Minibinder edits against a Wallemia Mrr domain protein

The target is a restriction endonuclease type IV Mrr domain-containing protein from Wallemia, possibly just one domain of it.

Target sequence: MILRRKLNTVTVGTAYELAVMHSLTTQLKMNLMRVGGANDRGVDLQGCTQTQPRISLLVQCKCENKKLSPRHIRELQGTLIQHGNINTTMALLASPEGFTSKTVANAIASTLPLSLLHISTNGILHNCIFNHPASSLLNEAGLHLVKKFVGNGTDVNISLEKSI

Starting binder: MEYIKILSIHYENAEGEPAEYSVEVYRSGEDEVSLKAVGYETKKKDKDEPPPEWPLNKKDEARLVKKAFKLLQ

Predicted structure:
Amino acid sequence: MILRRKLNTVTVGTAYELAVMHSLTTQLKMNLMRVGGANDRGVDLQGCTQTQPRISLLVQCKCENKKLSPRHIRELQGTLIQHGNINTTMALLASPEGFTSKTVANAIASTLPLSLLHISTNGILHNCIFNHPASSLLNEAGLHLVKKFVGNGTDVNISLEKSI
Amino acid sequence: MEYIKILSIHYENAEGEPAEYSVEVYRSGEDEVSLKAVGYETKKKDKDEPPPEWPLNKKDEARLVKKAFKLLQ
């Protein structure tokens, strides 16, 4: 009779991290693993792109019932500065409800390489945004965001593709 | 996959200002387009500041996609 409430708080966060990892691995071809142990550093997933040069990746997952706010961008920036080389590392923030317009503006205004990921709780990648420094890292690796639309544009597939 | 052209739309950016976003359009199947984010090649004045990749909301994205499919007709 262990109640679902206790499992829900831990299991929901873990399930979202796994959904994000699966989505980024399959859709964006990222090489990721979960960060274990006592996570007082704010990194839920870490890894790299499968390119040369590699882009190092730090991922935060925030499974909240509302759009993320600008304070989440400040947290993401702190995590990147603490744990990454900004010349080779990008920090990514995943949210099932996405981001407020102020949050997007904060990410775009940052001088740090940041990405915002709208990924549903079942792992559907609805959208992703890379700010200016993140776009520079992608360009150096020969990667570009591609969205593929079928039919009258109702179905979308998002990928990172090498230059043709 | 067949390159068609660079397509641009005007939109309101995250700061509330008028901006232009550009993509490369490819025919990737019989009823399928692929839009590649390369957004500044046609009007870039400052080459050391690339635009954000895919800053469009769903309304602006839908407008861009509709224009892209018209290129296949």
């Amino acid at each position: 009779m262990i109640l679902r409430r206790k499992l829900n708080t831990v299991t929901v966060g873990t399930a979202y991290e796994l959904a994000v990892m699966h989505s980024l691995t399959t859709q964006l071809k990222m090489n990721l693993m979960r960060v274990g142990g006592a996570n007082d550093r704010g990194v839920d997933l870490q890894g790299c792109t499968q390119t040369q040069p590699r882009i190092s990746l730090l991922v935060q997952c925030k499974c909240e019932n509302k759009k993320l706010s600008p304070r989440h961008i400040r947290e993401l920036q702190g995590t990147l500065i603490q744990h990454g080389n900004i010349n080779t590392t990008m920090a990514l923030l995943a949210s099932p409800e996405g981001f407020t317009s102020k949050t997007v503006a904060n990410a775009i205004a940052s001088t740090l390489p940041l990405s915002l990921l709208h990924i549903s709780t079942n792992g559907i990648l609805h959208n992703c945004i890379f700010n200016h420094p993140a776009s520079s890292l992608l360009n150096e690796a020969g990667l570009h965001l591609v969205k593929k639309f079928v039919g009258n544009g109702t179905d979308v597939n998002i990928s990172l593709e090498k230059s043709i | 996959m067949e390159y068609i052209k660079i397509l641009s739309i005007h939109y309101e950016n995250a700061e509330g200002e008028p901006a232009e976003y550009s993509v490369e359009v490819y025919r990737s199947g019989e009823d399928e387009v692929s839009l590649k984010a390369v957004g500044y090649e046609t009007k870039k004045k400052d080459k050391d500041e690339p635009p954000p990749e895919w800053p469009l909301n769903k309304k602006d994205e839908a407008r861009l996609v509709k224009k892209a499919f018209k290129l296949l007709q």

All structures and changes in binding described here are computed predictions, with no measurement behind them.

1. The first mutant combines p.Tyr26Val, p.Glu32Asp, p.Leu35Val and p.Lys36Leu, and it underperforms the starting binder badly in silico. Three edits fall in the binder's third strand, which pairs with a target strand. Originally, Glu32 forms a salt bridge with target Lys148, Leu35 rests on target Phe149, and Lys36 lies against target His144 and Val146. Tyr26 has no steady contact. The mutant cannot be placed reliably, so its new contacts are unknown, and the start remains the incumbent.

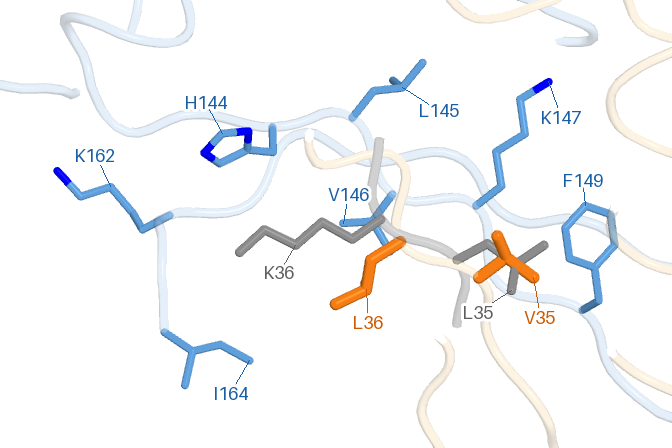
Edits p.Lys36Leu and p.Leu35Val, laid onto the earlier pose near target His144 to Lys147 and Phe149, with old side chains gray, new ones orange and target residues blue. Throughout, dashed lines are the polar contacts of just the one model drawn; the discussion ignores those that don't recur across predictions.

2. With p.Ala14Arg, p.Ser28Ile, p.Glu61Met and p.Phe69Leu, predicted affinity falls sharply. In the incumbent, Ala14 sits against target Ala105 and Ser28 grazes target Lys148. On the binder's helix, Glu61 pairs with the charge of target Lys147, while Phe69 covers target Phe149, Val150 and Gly151. Methionine cannot keep that salt bridge and leucine offers less surface, but without a trustworthy pose these are only possible causes.

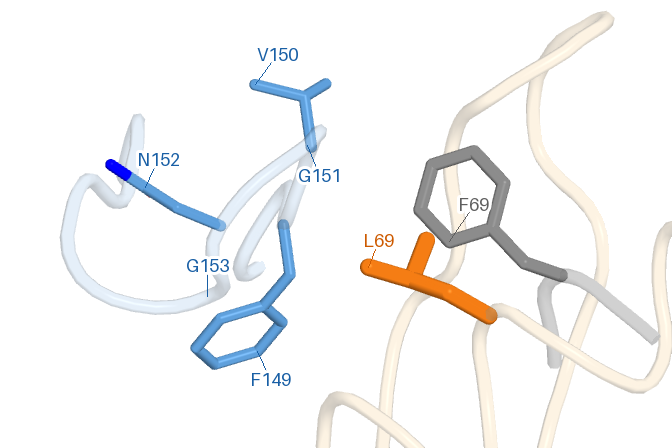
Edit p.Phe69Leu with target Phe149 through Gly153.

3. The pair p.Asp31Lys and p.Pro50Thr is predicted to be harmless, with no clear gain, so the incumbent stays. Both loop positions keep their backbone hydrogen bonds, 31 to target Gly151 and 50 to target His132. Lys31 packs less against Gly151, while Thr50 touches target Ser136 as well as Ser135. Bonds made through the main chain may explain why even a charge reversal is tolerated.

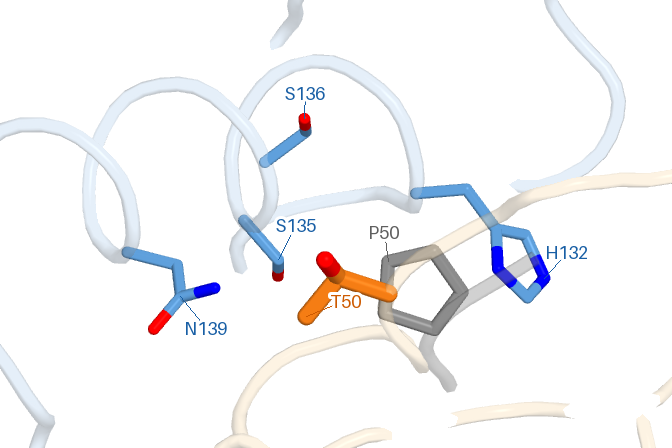
Edit p.Pro50Thr with target His132, Ser135, Ser136 and Asn139.

4. A large predicted loss follows p.Ser28Trp, p.Leu35Met, p.Pro52Ile and p.Glu61Trp. Leu35 and Glu61 both lean on target Phe149 in the incumbent, and loop residue Pro52 touches target His132. The mutant again removes the salt bridge to target Lys147 and adds two bulky rings. Crowding is plausible, but the model finds no dependable binding arrangement to check it against.

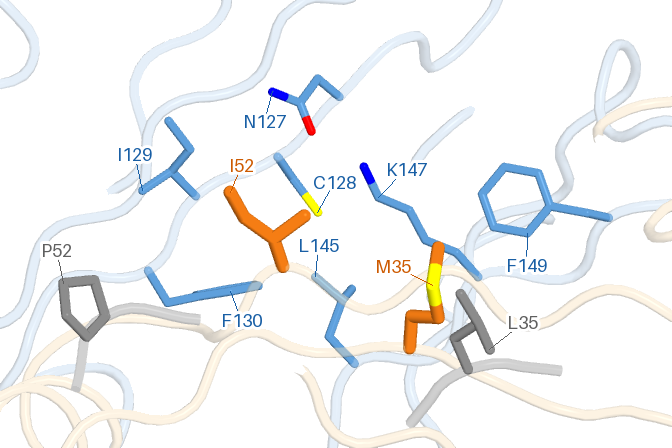
Edits p.Pro52Ile and p.Leu35Met, laid onto the earlier pose near target Asn127 to Phe130, Leu145, Lys147 and Phe149.

5. Together, p.Ala37Gly, p.Pro50Asn, p.Trp54Phe and p.Phe69Leu are expected to hurt. Gly37 loses alanine's backbone bond to target Leu145, and Leu69 leaves target Phe149, Val150 and Gly151 for Asn152. Asn50 keeps its bond to target His132, and Phe54 still meets target Leu145 and Lys147. Binder Tyr40 gains contact with His132, but the Glu32 salt bridge and Val33's packing on Phe149 disappear, suggesting a looser strand pairing.

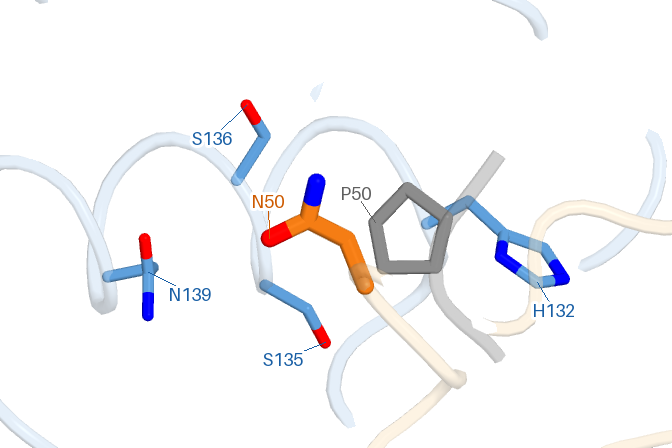
Edit p.Pro50Asn with target His132, Ser135, Ser136 and Asn139.

6. The mutant carrying p.Ser8Thr, p.Glu49Leu, p.Pro52Val and p.Leu71Val outperforms the incumbent in silico and replaces it, so all four edits carry forward. Where Pro52 packs only against target His132, Val52 also reaches target Ile108 and Asn131. Leu49 keeps the His132 contact with an uncharged side chain. Positions 8 and 71 have no steady contact either way. Binder Glu15 now touches target Ala105, while Ala37 lets go of target Leu145 and Lys36 of target Val146. Better nonpolar packing by the loop is a reasonable reading, though no edit is isolated.

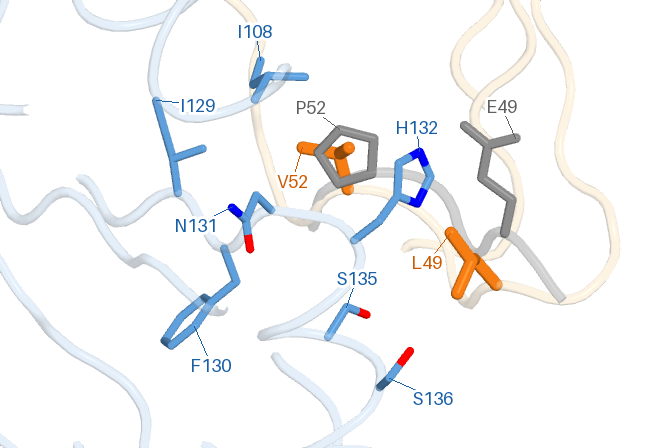
Edits p.Pro52Val and p.Glu49Leu with target Ile108, Ile129 to His132, Ser135 and Ser136.

7. Predicted affinity falls with p.Asp31Trp, p.Ser34Met, p.Glu53Val and p.Phe69Met. Trp31 spreads over target Lys148 to Val150 and Asn157 but gives up the backbone bond to target Gly151. Met34 settles against Lys148, which serine only brushes, and Val53 preserves the contacts with target Phe130 and Leu145. Met69 trades the patch around target Phe149 for Asn152. The added packing, and new hydrogen bonds from binder Glu32 and Ala37, apparently fail to compensate.

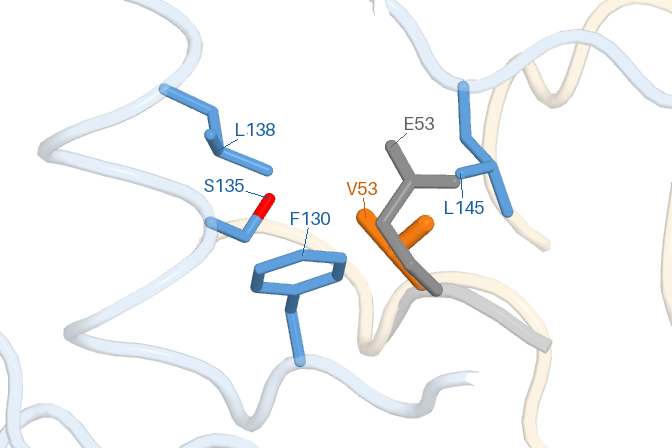
Edit p.Glu53Val with target Phe130, Ser135, Leu138 and Leu145.

8. Combining p.Met1Gly, p.Glu15Asp, p.Glu32Asp and p.Leu56Phe gives a predicted loss. The shorter Asp32 still forms the salt bridge with target Lys148, while Asp15 no longer reaches target Ala105. Position 1 stays clear of the interface, and position 56 only skims target Asn127 as either residue. Binder Phe69 slips off target Val150, but small contacts appear elsewhere, so the cause is unclear.

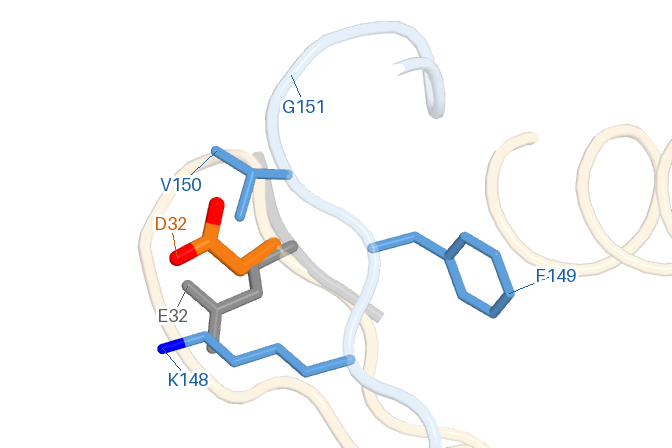
Edit p.Glu32Asp with target Lys148 through Gly151.

9. Edits p.Ala14Ser and p.Tyr26Phe are jointly predicted to be harmful. Ser14 touches target Val104 and Ala105 just as alanine does, and strand position 26 has no lasting contact before or after. Binder Trp54 loses target Leu145, and Glu15 loses Ala105. A hydroxyl may suit that nonpolar helix face poorly, or removing tyrosine's hydroxyl may affect the binder's own fold.

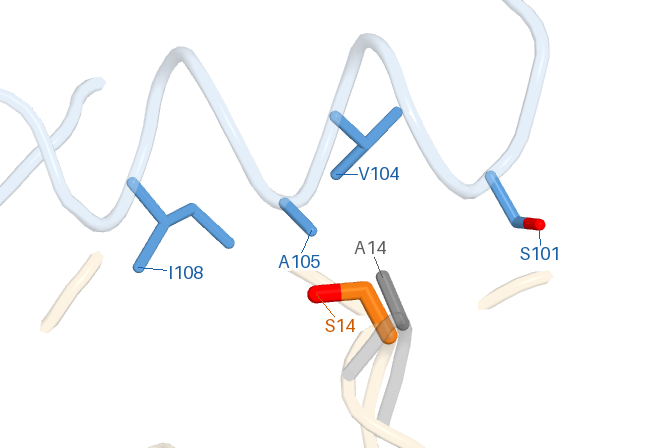
Edit p.Ala14Ser with target Ser101, Val104, Ala105 and Ile108.

10. With p.Tyr26Trp, p.Lys36Arg, p.Pro51His and p.Phe69Leu, the binder underperforms in silico. Trp26 stays off the target, and Arg36 adds target Val146 to its His144 contact. His51 exchanges proline's backbone bond to target Ser135 for packing on target Ile108 and Asn131. Leu69 keeps target Phe149 but swaps Val150 and Gly151 for Asn152. Binder Ala14 and Glu15 both leave the target helix, which may outweigh Ala37's restored pairing with target Leu145.

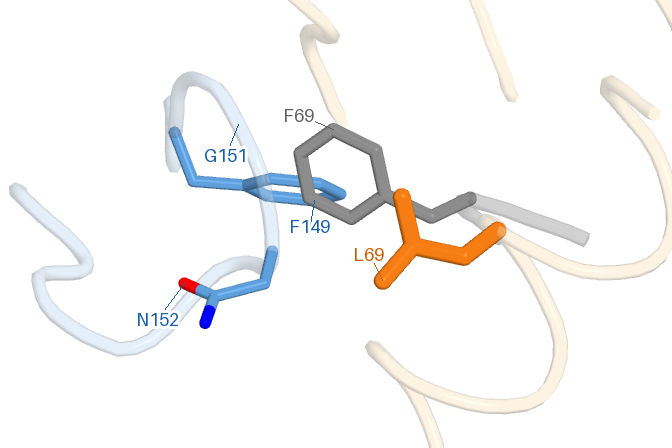
Edit p.Phe69Leu with target Phe149, Gly151 and Asn152, the old binder laid onto the new pose.

11. The set p.Asp31Glu, p.Pro50Gln, p.Pro55Ala and p.Val65Gly is expected to hurt a great deal. Glu31 loses the backbone bond to target Gly151. Gln50 gives up all of proline's contacts with target His132, Ser135, Ser136 and Asn139, and binder Leu49 and Pro51 detach too. Position 55 is marginal before and after. Gly65 hardly reaches target Phe149, which valine packs against. Removing two prolines may loosen the loop, and glycine may weaken the helix. Since threonine and asparagine keep the bond from position 50 in earlier mutants, proline itself is not required for it.

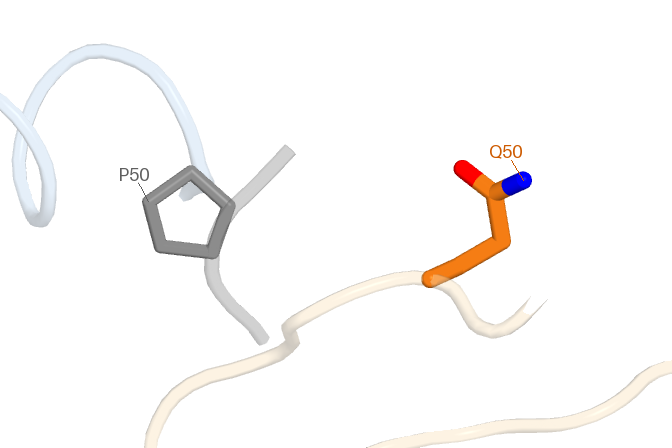
Edit p.Pro50Gln, with the old binder laid onto the new pose and no target residue close enough to draw.

12. Predicted affinity drops steeply for p.Val33Ile, p.Leu49Gly, p.Val52Pro and p.Phe69Arg. Ile33 retains valine's backbone bond and packing with target Phe149. Gly49 has no side chain to lay on target His132, and the restored Pro52 loses target Ile108. Arg69 hydrogen bonds to the backbone of target Gly151 but abandons phenylalanine's packing. Thinning the nonpolar contact at both sites is a likely explanation.

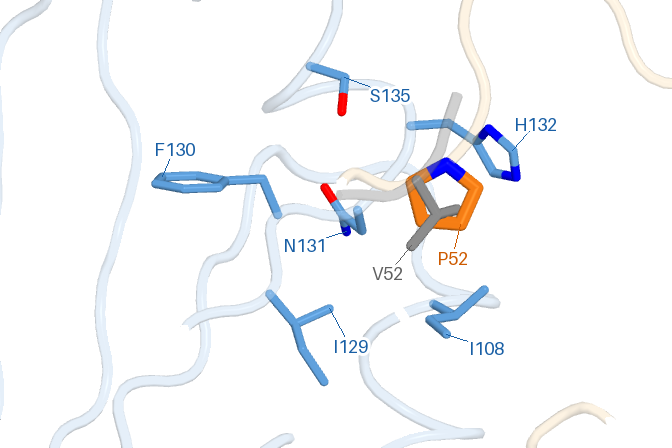
Edit p.Val52Pro with target Ile108, Ile129 to His132 and Ser135.

13. For p.Met1Tyr, p.Leu35Gly, p.Glu53Thr and p.Phe69Leu, the predicted loss is large. Tyr1 gains a hydrogen bond to target Lys148, and Thr53 adds one to the backbone of target Phe130. Leu69 exchanges target Val150 for Asn152. Gly35 stops packing on target Phe149, and its backbone partner moves from target Lys147 to Phe149. Binder Val33 now pairs with target Gly151, displacing Asp31. The strand has shifted by two residues, perhaps because leucine no longer anchors it.

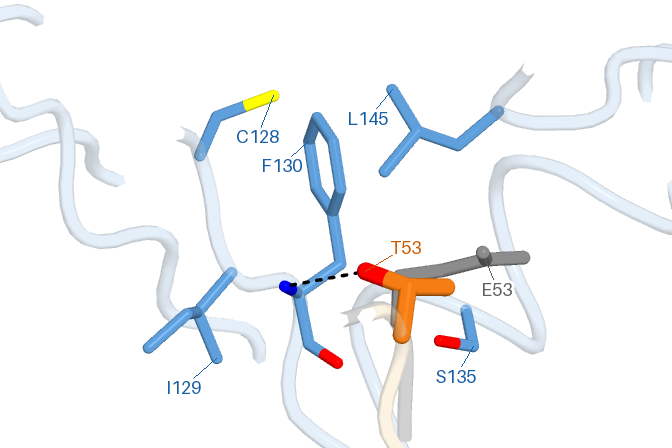
Edit p.Glu53Thr with target Cys128 to Phe130, Ser135 and Leu145.

14. The double mutant with p.Ala37Gln and p.Leu49Met underperforms by a wide margin in silico. Gln37, like alanine, only grazes target Leu145, and Met49 lies on target His132 as leucine does. Binder Trp54 gains target Phe149, while Glu15 loses target Ala105. These modest contact changes do not explain so large a drop.

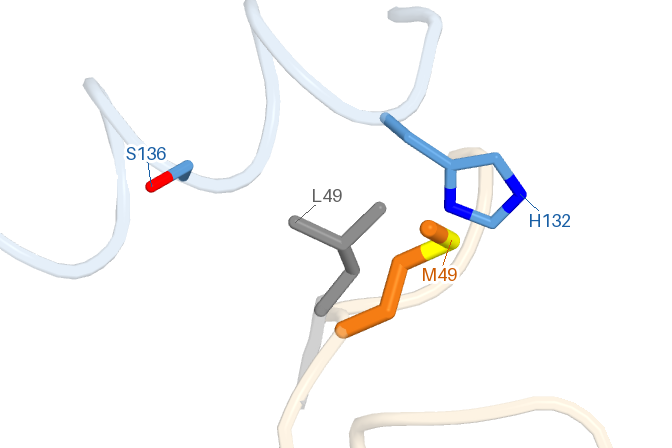
Edit p.Leu49Met with target His132 and Ser136.

15. Pairing p.Glu15Ala with p.Lys45Gln is predicted to be helpful, and both edits pass into the new incumbent. Lys45, in a binder loop, has no steady contact, whereas Gln45 packs against target His132 and hydrogen bonds to it. A neutral amide can donate or accept a hydrogen bond, which suits histidine. Ala15 only brushes target Ala105, so Glu15's packing there appears dispensable. The new bond is the obvious candidate, but removing a charge beside the target helix could also contribute.

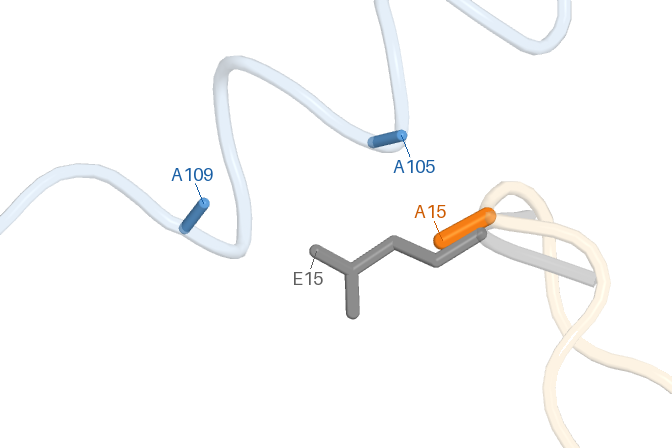
Edit p.Glu15Ala with target Ala105 and Ala109.

16. With p.Ala15Val and p.Lys36Ala, predicted affinity falls far below the incumbent's. Val15 makes fuller contact with target Ala105, but Ala36 scarcely reaches target His144, which lysine's long chain lies against. Elsewhere, binder Gln45 loses its bond to target His132, Val33 its packing on target Phe149, and Ala14 its contact with target Ser101. Either edit might be nudging the whole binder out of position.

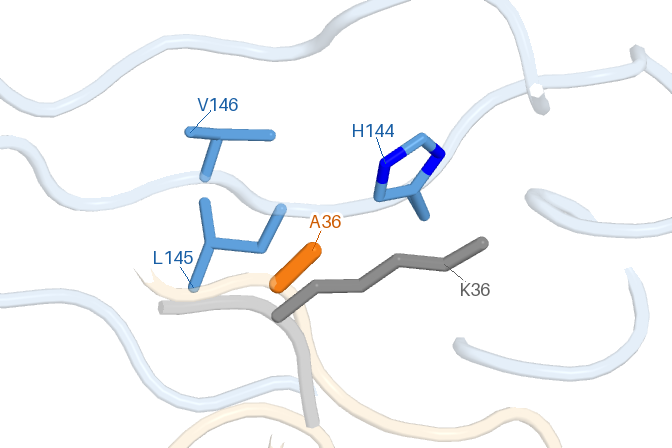
Edit p.Lys36Ala with target His144, Leu145 and Val146.

The best design overall is mutant 15, which carries p.Ser8Thr, p.Glu15Ala, p.Lys45Gln, p.Glu49Leu, p.Pro52Val and p.Leu71Val. It far outperforms the start in silico and has a confidently modelled interface.

Final binder: MEYIKILTIHYENAAGEPAEYSVEVYRSGEDEVSLKAVGYETKKQDKDLPPVEWPLNKKDEARLVKKAFKVLQ

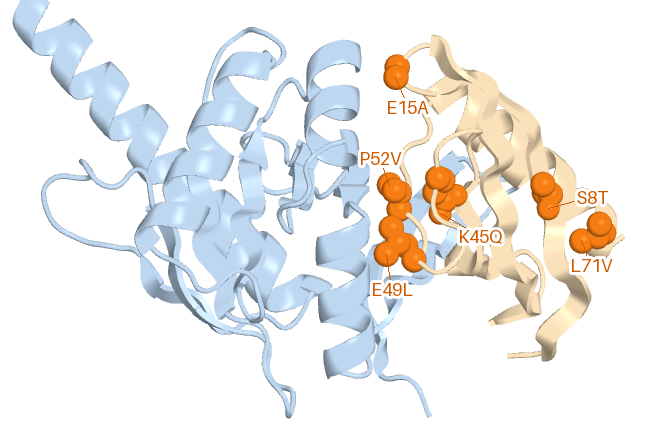
The whole final complex, with the target pale blue, the binder pale orange and side chains that differ from the start as orange spheres.

The predictions favor a binder strand paired through its backbone with target Lys147, Phe149 and Gly151, using binder positions 35, 33 and 31. Target Phe149 wants nonpolar company from binder Val33, Leu35, Val65 and an aromatic Phe69. Acidic side chains at binder 32 and 61 match target Lys148 and Lys147, while long Lys36 covers target His144 and Trp54 covers target Leu145.

Around target His132, the predictions favor a neutral hydrogen bonding group at binder 45 and nonpolar side chains at 49 and 52, with Val52 reaching target Ile108. The backbone of binder 50, 51 and 53 should stay bonded to target His132, Ser135 and Phe130, respectively. Small alanines at binder 14 and 15 suit the target helix around Ala105.

The changes to avoid are glycine at contact positions, replacing Phe69 or Glu61, and shrinking Leu35 or Lys36. Each appears only in mutants with a predicted loss, though always alongside other edits, so its individual cost remains uncertain.